The target is a type II toxin-antitoxin system HicB family antitoxin from Thermoactinomycetaceae.

Target sequence: MMKNHYVYPVVFEQAKNNVSFYFPDFPGFVGTHETVAKGISAARDLLEEAILQYEAASKPLPSPSDPKSIKLYDPTDRIVFIDVWMPPDEKNNNE

Starting antibody Fv, numbered sequentially along each chain: VH: QVQLVESGGGVVQPGRSLRLSCAASGFTFKYKQMHWVRQAPGKGLEWVAVIWSKSVSKYYTDSVKGRFTISRDNSKNTLYLQMNTLRAEDTAVYYCARAEFDFDPHPHFYMDVWGKGTTVTVSS VL: DIQMTQSPSSLSASVGDRVTITCRASQSIGYDLNWYQQKPGKAPKLLIYAADKLQSGVPSRFSGSGSGTDFTLTISSLQPEDFATYYCQQARFFIGTFGGGTKVEIK

Modelled complex:
Amino acid sequence: MMKNHYVYPVVFEQAKNNVSFYFPDFPGFVGTHETVAKGISAARDLLEEAILQYEAASKPLPSPSDPKSIKLYDPTDRIVFIDVWMPPDEKNNNE
Amino acid sequence: QVQLVESGGGVVQPGRSLRLSCAASGFTFKYKQMHWVRQAPGKGLEWVAVIWSKSVSKYYTDSVKGRFTISRDNSKNTLYLQMNTLRAEDTAVYYCARAEFDFDPHPHFYMDVWGKGTTVTVSS
Amino acid sequence: DIQMTQSPSSLSASVGDRVTITCRASQSIGYDLNWYQQKPGKAPKLLIYAADKLQSGVPSRFSGSGSGTDFTLTISSLQPEDFATYYCQQARFFIGTFGGGTKVEIK
């Protein structure tokens, strides 16, 4: 599917000296960073790369999880919505 | 034919710099994650660095952080490794490799195409 | 950091033997494991990806199995051209840690 805007939920887990994230919709998409700001930037970069790989392989992306269905087991966990703007690629559209 | 050709290896003294190049052909370079892998004489494979398709995400093995820089020029279909402050332990054959992805059950990569390597020797 | 422990480090076997090489990850990597063959003086060549998927052009005597932390590469009937060193690699999205390698020598 050729879209230019994608939004996925990401779970952020606060630790003593860092923050970790995972994508419920992309098993294995995880990261650990010094700050939430660095974590959000890394999660967006990871999502952008994933979208590129799915599109290059002509594979459908998973549907974003409903935030109500995401189980959080620690009171400090947070859901952050990460959006990615993918400008149109005329080469991909012309295939 | 899909092909990767490394160049820029040589013999240098410790503390010097080298820039490796990897010329890619036969595929759409800008869509592929590209890696550098090295192999010291008589040793196993060591993953060195990756650059993602968008070229802003770069990751390195700990022993080269701050000294090596991976980069790409998608208009020239070329991958680079800038190696600064070279040490004797950086002596190796350096391979470039293309990653492909499998998506079941989630995205994970494999290195399906390798160059033939370029040799870097760091010695007094 | 994920550590990959490969065993044995070397083995000798005769043509026709069944050869088994193992790889253990320090934590679960699901099915995100690749196997490569490297002959002396040559670049590595992909054999198996995603634990058990055979790469195109690789003979069917090669197979992979396992999940989680324990993985196996099997050569069902060793051939003379299978003299090589074999590497496993964990392959979670963007970092690929290699095992130490297993050198296979033909008697």
């Amino acid at each position: 599917m050729m879209k230019n805007h994608y939004v996925y939920p990401v779970v952020f887990e606060q630790a003593k000296n860092n923050v970790s994230f995972y994508f419920p919709d992309f098993p294995g998409f995880v990261g650990t960073h010094e700050t939430v700001a660095k974590g959000i930037s890394a999660a967006r970069d990871l999502l952008e790369e994933a979208i590129l790989q799915y599109e290059a392989a002509s594979k459908p992306l998973p549907s974003p999880s409903d935030p109500k269905s995401i189980k959080l087991y620690d009171p400090t966990d947070r859901i952050v919505f990460i959006d990615v703007w993918m400008p149109p690629d005329e080469k991909n559209n012309n295939e | 034919q899909v092909q990767l050709v490394e160049s820029g290896g040589g013999v240098v003294q410790p503390g010097r710099s080298l820039r490796l190049s990897c010329a890619a052909s036969g595929f759409t370079f800008k869509y592929k994650q590209m890696h550098w892998v090295r192999q010291a004489p008589g040793k196993g494979l060591e993953w060195v660095a990756v650059i993602w398709s968008k070229s802003v995400s770069k990751y390195y093995t700990d022993s080269v952080k701050g000294r090596f820089t991976i980069s790409r020029d998608n208009s020239k279909n070329t991958l680079y490794l800038q190696m600064n402050t070279l040490r004797a332990e950086d002596t190796a054959v350096y391979y470039c490799a293309r990653a492909e992805f499998d998506f079941d059950p989630h995205p994970h990569f494999y290195m399906d195409v390798w160059g033939k390597g370029t040799t870097v020797t760091v010695s007094s | 950091d994920i550590q990959m422990t490969q065993s044995p480090s070397s083995l000798s076997a005769s043509v026709g033997d069944r050869v088994t090489i193992t790889c253990r990850a320090s934590q679960s990597i699901g099915y995100d494991l690749n196997w490569y063959q490297q002959k002396p003086g040559k670049a590595p060549k992909l054999l198996i990806y995603a634990a058990d998927k055979l790469q195109s052009g690789v003979p069917s005597r090669f197979s992979g199995s396992g999940s989680g932390t324990d993985f196996t590469l099997t050569i069902s009937s060793l051939q003379p051209e299978d003299f090589a060193t074999y590497y496993c690699q964990q392959a979670r999205f963007f970092i690929g840690t290699f095992g130490g390698g297993t050198k296979v020598e033909i008697k």

All structures and binding outcomes here are computed predictions, not experimental measurements.

The first variant combines VH K30Q with VL F93N. K30, in CDR-H1, forms a salt bridge with target D89, while F93, in CDR-L3, has no steady contact. The pair is predicted to be roughly affinity-neutral, and the starting design remains the incumbent. Neither new residue engages the target, which suggests that the salt bridge is dispensable.

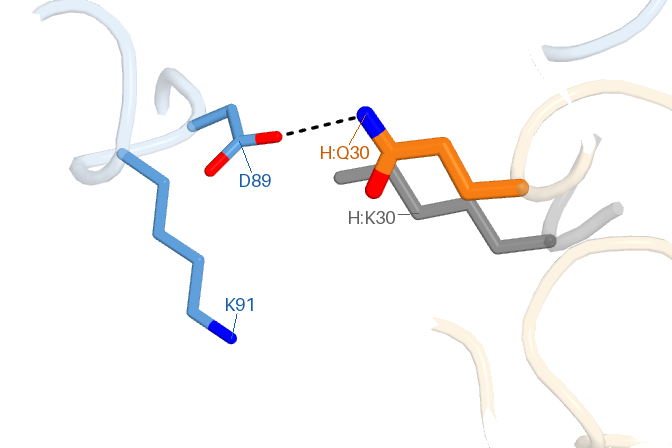
VH K30Q near target D89 and K91, with the old side chain gray, the new one orange and target residues blue. Throughout, dashed lines are the polar contacts of just the one model drawn; a bond that most other predictions lack is treated as absent in the text.

VH F103M/P107G alters CDR-H3, where F103 rests on target Q53, Y54, A57 and K59, and P107 on target F29 and Y54. With these changes, binding is expected to weaken. No reliable pose emerges, perhaps because two rings give way to flexible residues that hold the loop less firmly.

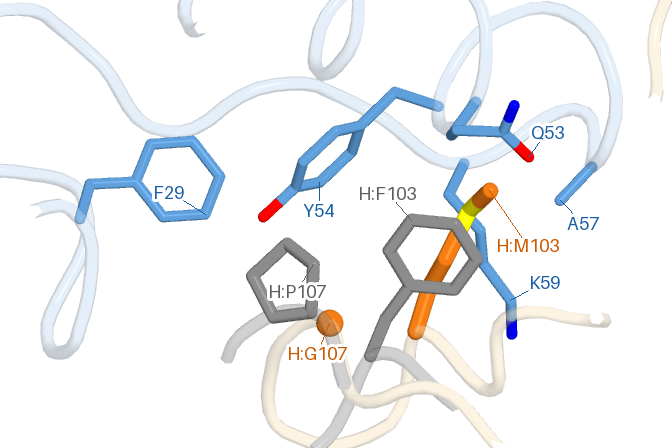
VH F103M/P107G laid onto the incumbent's pose, with target F29, Q53, Y54, A57 and K59.

VH W52F/P107A replaces the same proline and the CDR-H2 tryptophan lying against target D45, L46 and E49. It yields a much tighter predicted binder and becomes the incumbent. F52 keeps all three neighbours and A107 keeps Y54, while VH S57 now reaches target D45 and VL F93 target G28. The smaller residues may let the loops sit closer, though their contributions cannot be separated.

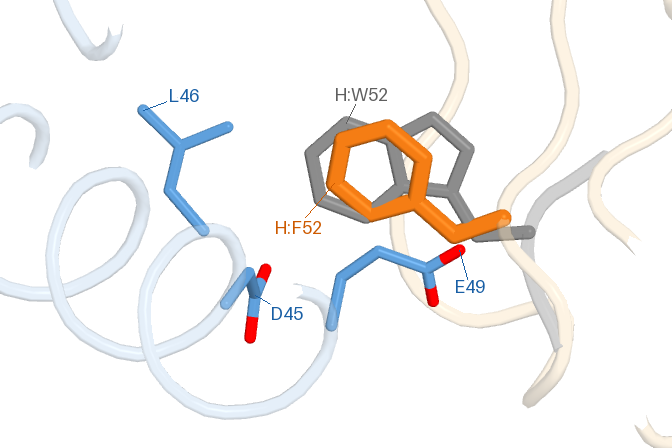
VH W52F against target D45, L46 and E49.

VH K30R/V56S changes two residues, in CDR-H1 and CDR-H2, that lack steady contacts in the incumbent. The variant is predicted to be better able to bind and is carried forward. R30 hydrogen-bonds to the backbone of target N92, and S56 meets target D45. The pose shifts: VH F101 and F103 gain target F29, and VH A107 trades target Y54 for a backbone hydrogen bond with target P27. This reseating may outweigh the loss of VL contacts with target G28.

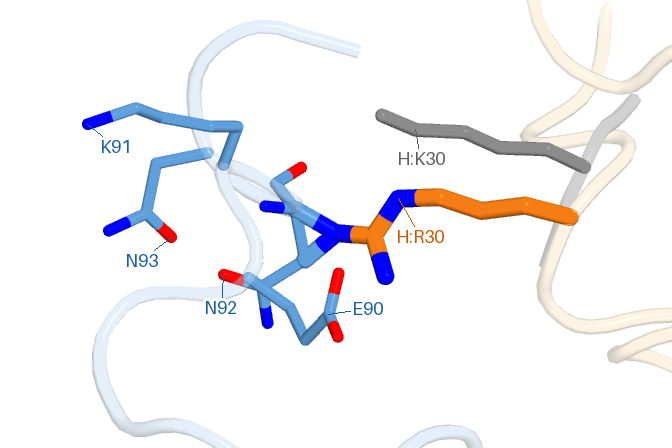
VH K30R beside target E90, K91, N92 and N93.

VH F52K/F101S removes the ring on target D45, L46 and E49 and the CDR-H3 ring on target F29 and Q53. Introducing it sharply lowers predicted affinity, and the model finds no convincing pose. Lysine might seem suited to the acidic neighbours, but the loss of nonpolar surface probably dominates.

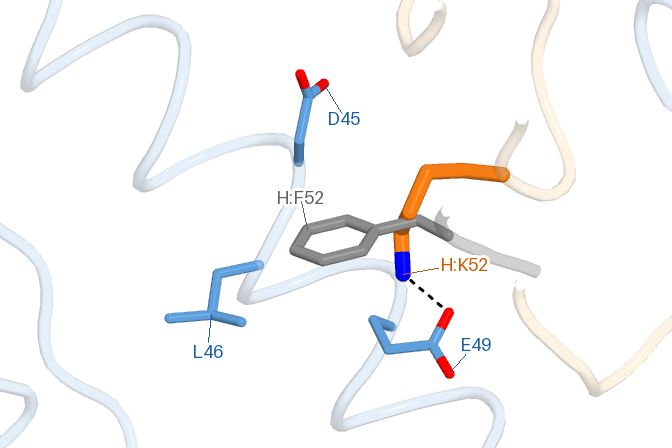
VH F52K with target D45, L46 and E49.

VH F52K/S53Y replaces F52 again, along with the adjacent serine that hydrogen-bonds to target E49 and Q53. The prediction is strongly affinity-reducing, with no dependable pose. Lysine thus fares poorly even with F101 present, although a bulky tyrosine in the serine's close-fitting site could also be responsible.

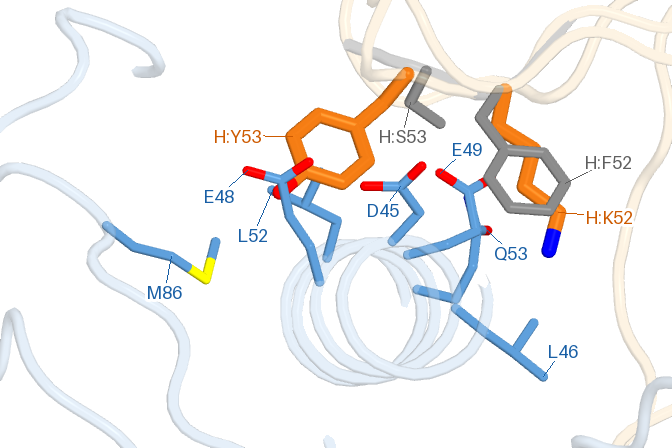
VH F52K/S53Y laid onto the incumbent's pose, with target residues including D45, L46, E49 and Q53.

VH S56K with VL R92V alters residues touching target D45 and V30, respectively, the arginine from CDR-L3. Modelled binding weakens. K56 only grazes target E95, and V92 only brushes target G28 and V30. The pose shifts, parting VH K54 from target E48 and VH F101 from target F29. Lysine may be too long for its site, or valine too short.

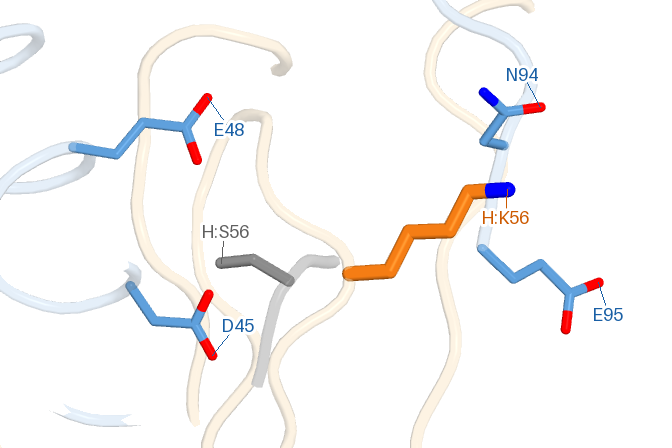
VH S56K with target D45, E48, N94 and E95.

VH S57D with VL F94T replaces a CDR-H2 hydrogen bond to target D45 and a CDR-L3 ring on target L46. The result is a much looser predicted binder. D57 brings its negative charge close to D45, while T94 hydrogen-bonds to the backbone of target V30 in a shifted pose. Charge repulsion and the lost cover on L46 are both plausible causes.

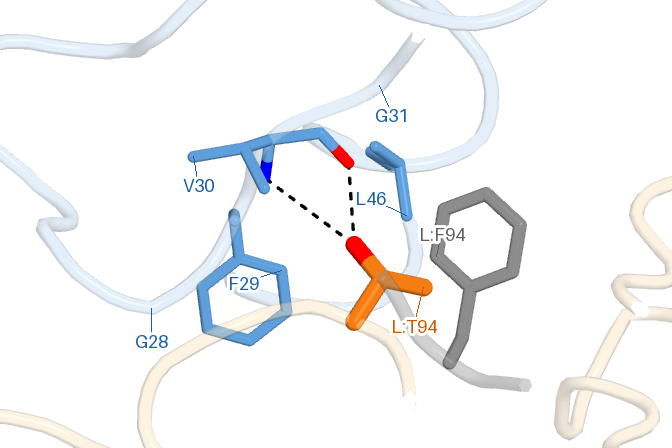
VL F94T with target G28, F29, V30, G31 and L46.

VH F52R/F101G substitutes the phenylalanines on target D45, L46 and E49 and on target F29 and Q53. The variant is predicted to be far less able to bind and has no well-defined pose. Like lysine, arginine apparently cannot make up for the missing rings through attraction to nearby acids.

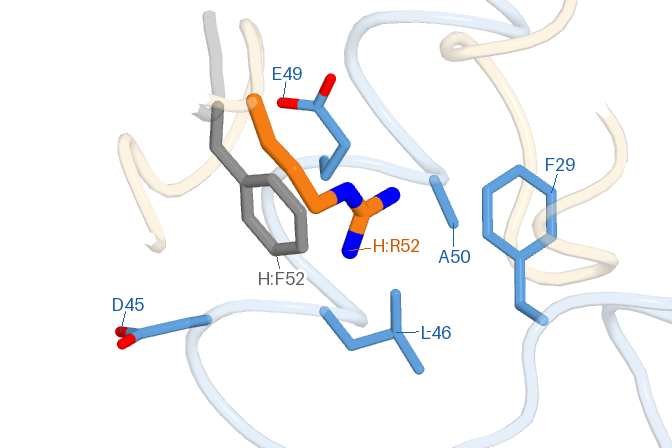
VH F52R laid onto the incumbent's pose, with target F29, D45, L46, E49 and A50.

VH F52M/A107I changes F52 together with the alanine that bonds to target P27 and lies against target G28 and F29. Predicted affinity stays about level, and the incumbent stands. In a shifted pose, M52 retains only target E49, whereas I107 spreads over target F29, A50, Q53 and Y54 and hydrogen-bonds to Y54 through its backbone. Gains at one nonpolar site may offset losses at the other.

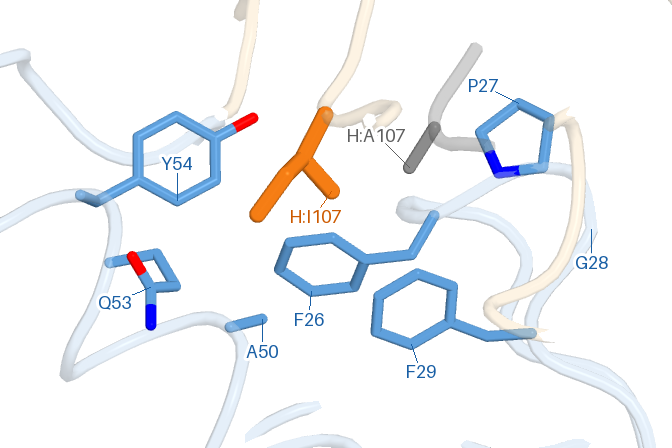
VH A107I among target residues including P27, F29, A50, Q53 and Y54.

VH F52Y with VL F93T adds a hydroxyl to the ring on target D45, L46 and E49, and removes a ring now lying along target V30, G31 and T32. The pair is predicted to be strongly affinity-reducing. Y52 keeps its neighbours, but T93 scarcely reaches V30, and CDR-H3 loses its bond to target P27 and both phenylalanine contacts with target F29. VL F93, dispensable at the start, may matter in this pose, although the hydroxyl could also be costly.

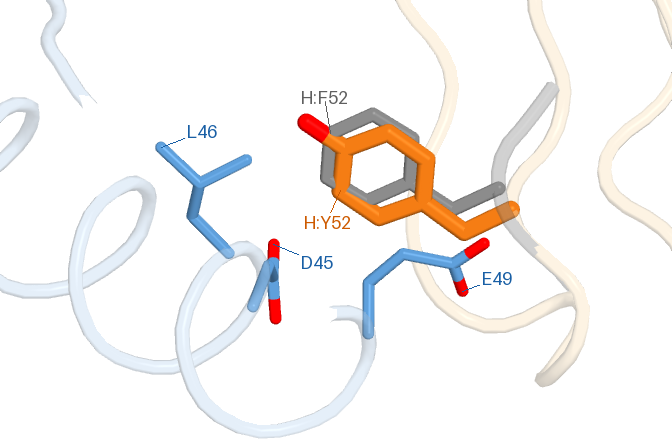
VH F52Y against target D45, L46 and E49.

VH A107P with VL G30D restores the proline at the position touching target P27, G28 and F29, and changes a CDR-L1 glycine with no steady contact. Binding is expected to weaken greatly. D30 makes no lasting contact, and P107 returns to target F29 and Y54, while VH F101 and F103 lose F29. Proline has no backbone NH to offer target P27, which may explain part of the loss.

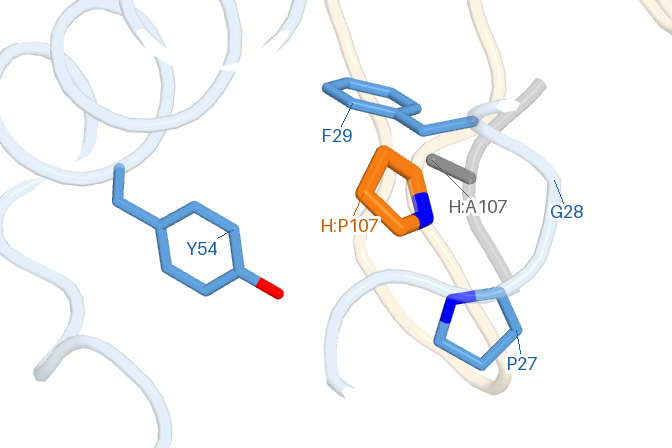
VH A107P with target P27, G28, F29 and Y54.

VH R30G/F103L removes the arginine bonded to target N92 and shrinks the ring on target F29, Q53, Y54, A57 and K59. It yields a tighter predicted binder, which becomes the incumbent. G30 only skims target L52, L103 retains every partner except A57, and VH D104 gains a salt bridge with target K59. Leucine may make room for that pairing, and the arginine's bond appears unnecessary.

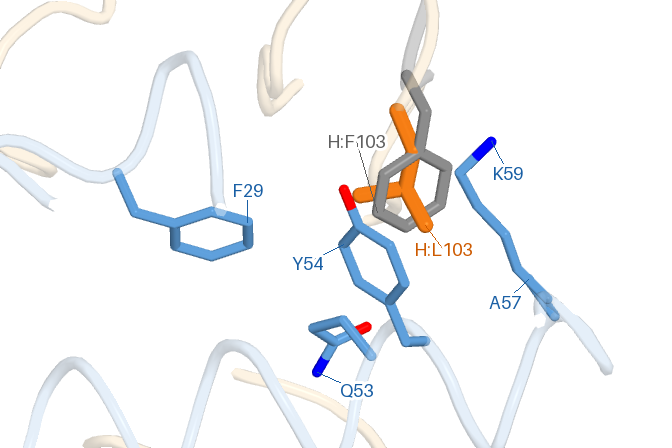
VH F103L with target F29, Q53, Y54, A57 and K59.

VH Q33M/F109Q replaces a CDR-H1 glutamine hydrogen-bonded to target E49 and a CDR-H3 phenylalanine without steady contact. The variant is predicted to bind better and takes over as incumbent. M33 lies against E49, while Q109 stays clear of the target. Methionine may suit the glutamate's aliphatic stem, but the contacts alone do not explain the gain.

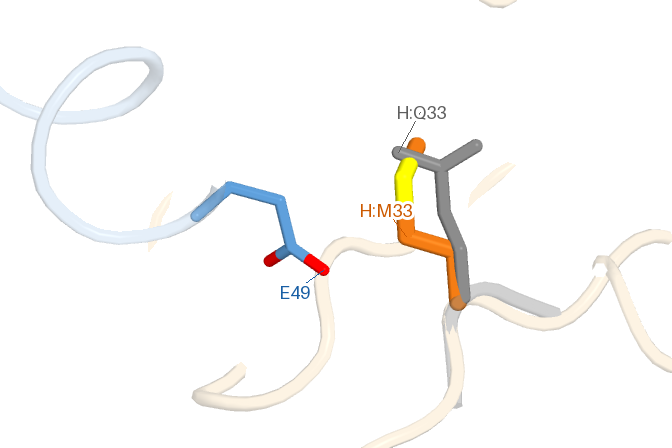
VH Q33M beside target E49.

VH S53A/H106R changes a serine that bonds to target E49 through both backbone and side chain, and a CDR-H3 histidine resting on target P27. Introducing it lowers predicted affinity, so it is not retained. A53 keeps only the backbone bond, and R106 touches target P27 and G28. VH S56 loses target D45, and the VH D104 salt bridge disappears. The missing hydroxyl is a plausible cause, though arginine may also disturb its loop.

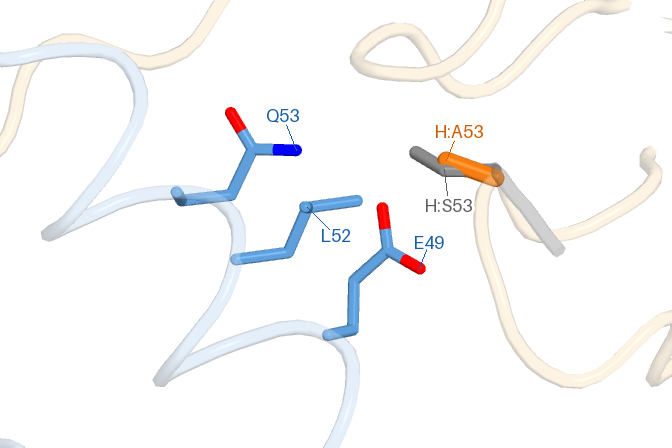
VH S53A with target E49, L52 and Q53.

The best design overall carries VH K30G/Q33M/W52F/V56S/F103L/P107A/F109Q with an unchanged VL. It has a confidently modelled interface and is predicted to bind far better than the starting design.

Final sequence: VH: QVQLVESGGGVVQPGRSLRLSCAASGFTFGYKMMHWVRQAPGKGLEWVAVIFSKSSSKYYTDSVKGRFTISRDNSKNTLYLQMNTLRAEDTAVYYCARAEFDLDPHAHQYMDVWGKGTTVTVSS VL: DIQMTQSPSSLSASVGDRVTITCRASQSIGYDLNWYQQKPGKAPKLLIYAADKLQSGVPSRFSGSGSGTDFTLTISSLQPEDFATYYCQQARFFIGTFGGGTKVEIK

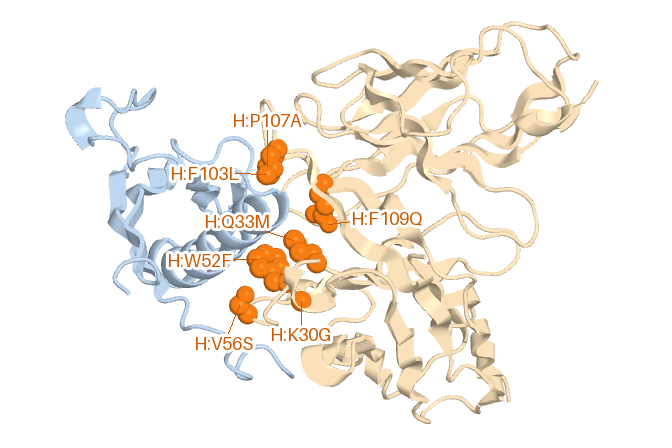
The final complex, with the target pale blue, the binder pale orange and side chains differing from the start as orange spheres.

Because every variant pairs two changes, preferences at single positions remain inferences. On the target helix bearing D45, L46 and E49, the predictions favor nonpolar packing flanked by small hydrogen-bonding residues: phenylalanine at VH 52, methionine at VH 33 and serines at VH 53, 56 and 57. VH Y31 adds contact farther along, at target L52, Q53 and A56.

Around target F29, Q53 and Y54, they favor phenylalanine at VH 101 and leucine at VH 103, with VH D104 paired to target K59. Alanine at VH 107 leaves a backbone NH available for target P27, and isoleucine is tolerated alongside VH M52. The favored CDR-L3 keeps R92 and F93 on the target strand from V30 to T32, and F94 on target L46. VH 30 seems to need no side chain.

The predictions argue against positive charge or tyrosine at VH 52, an acid facing target D45, proline or glycine at VH 107, and small polar replacements for the interface phenylalanines.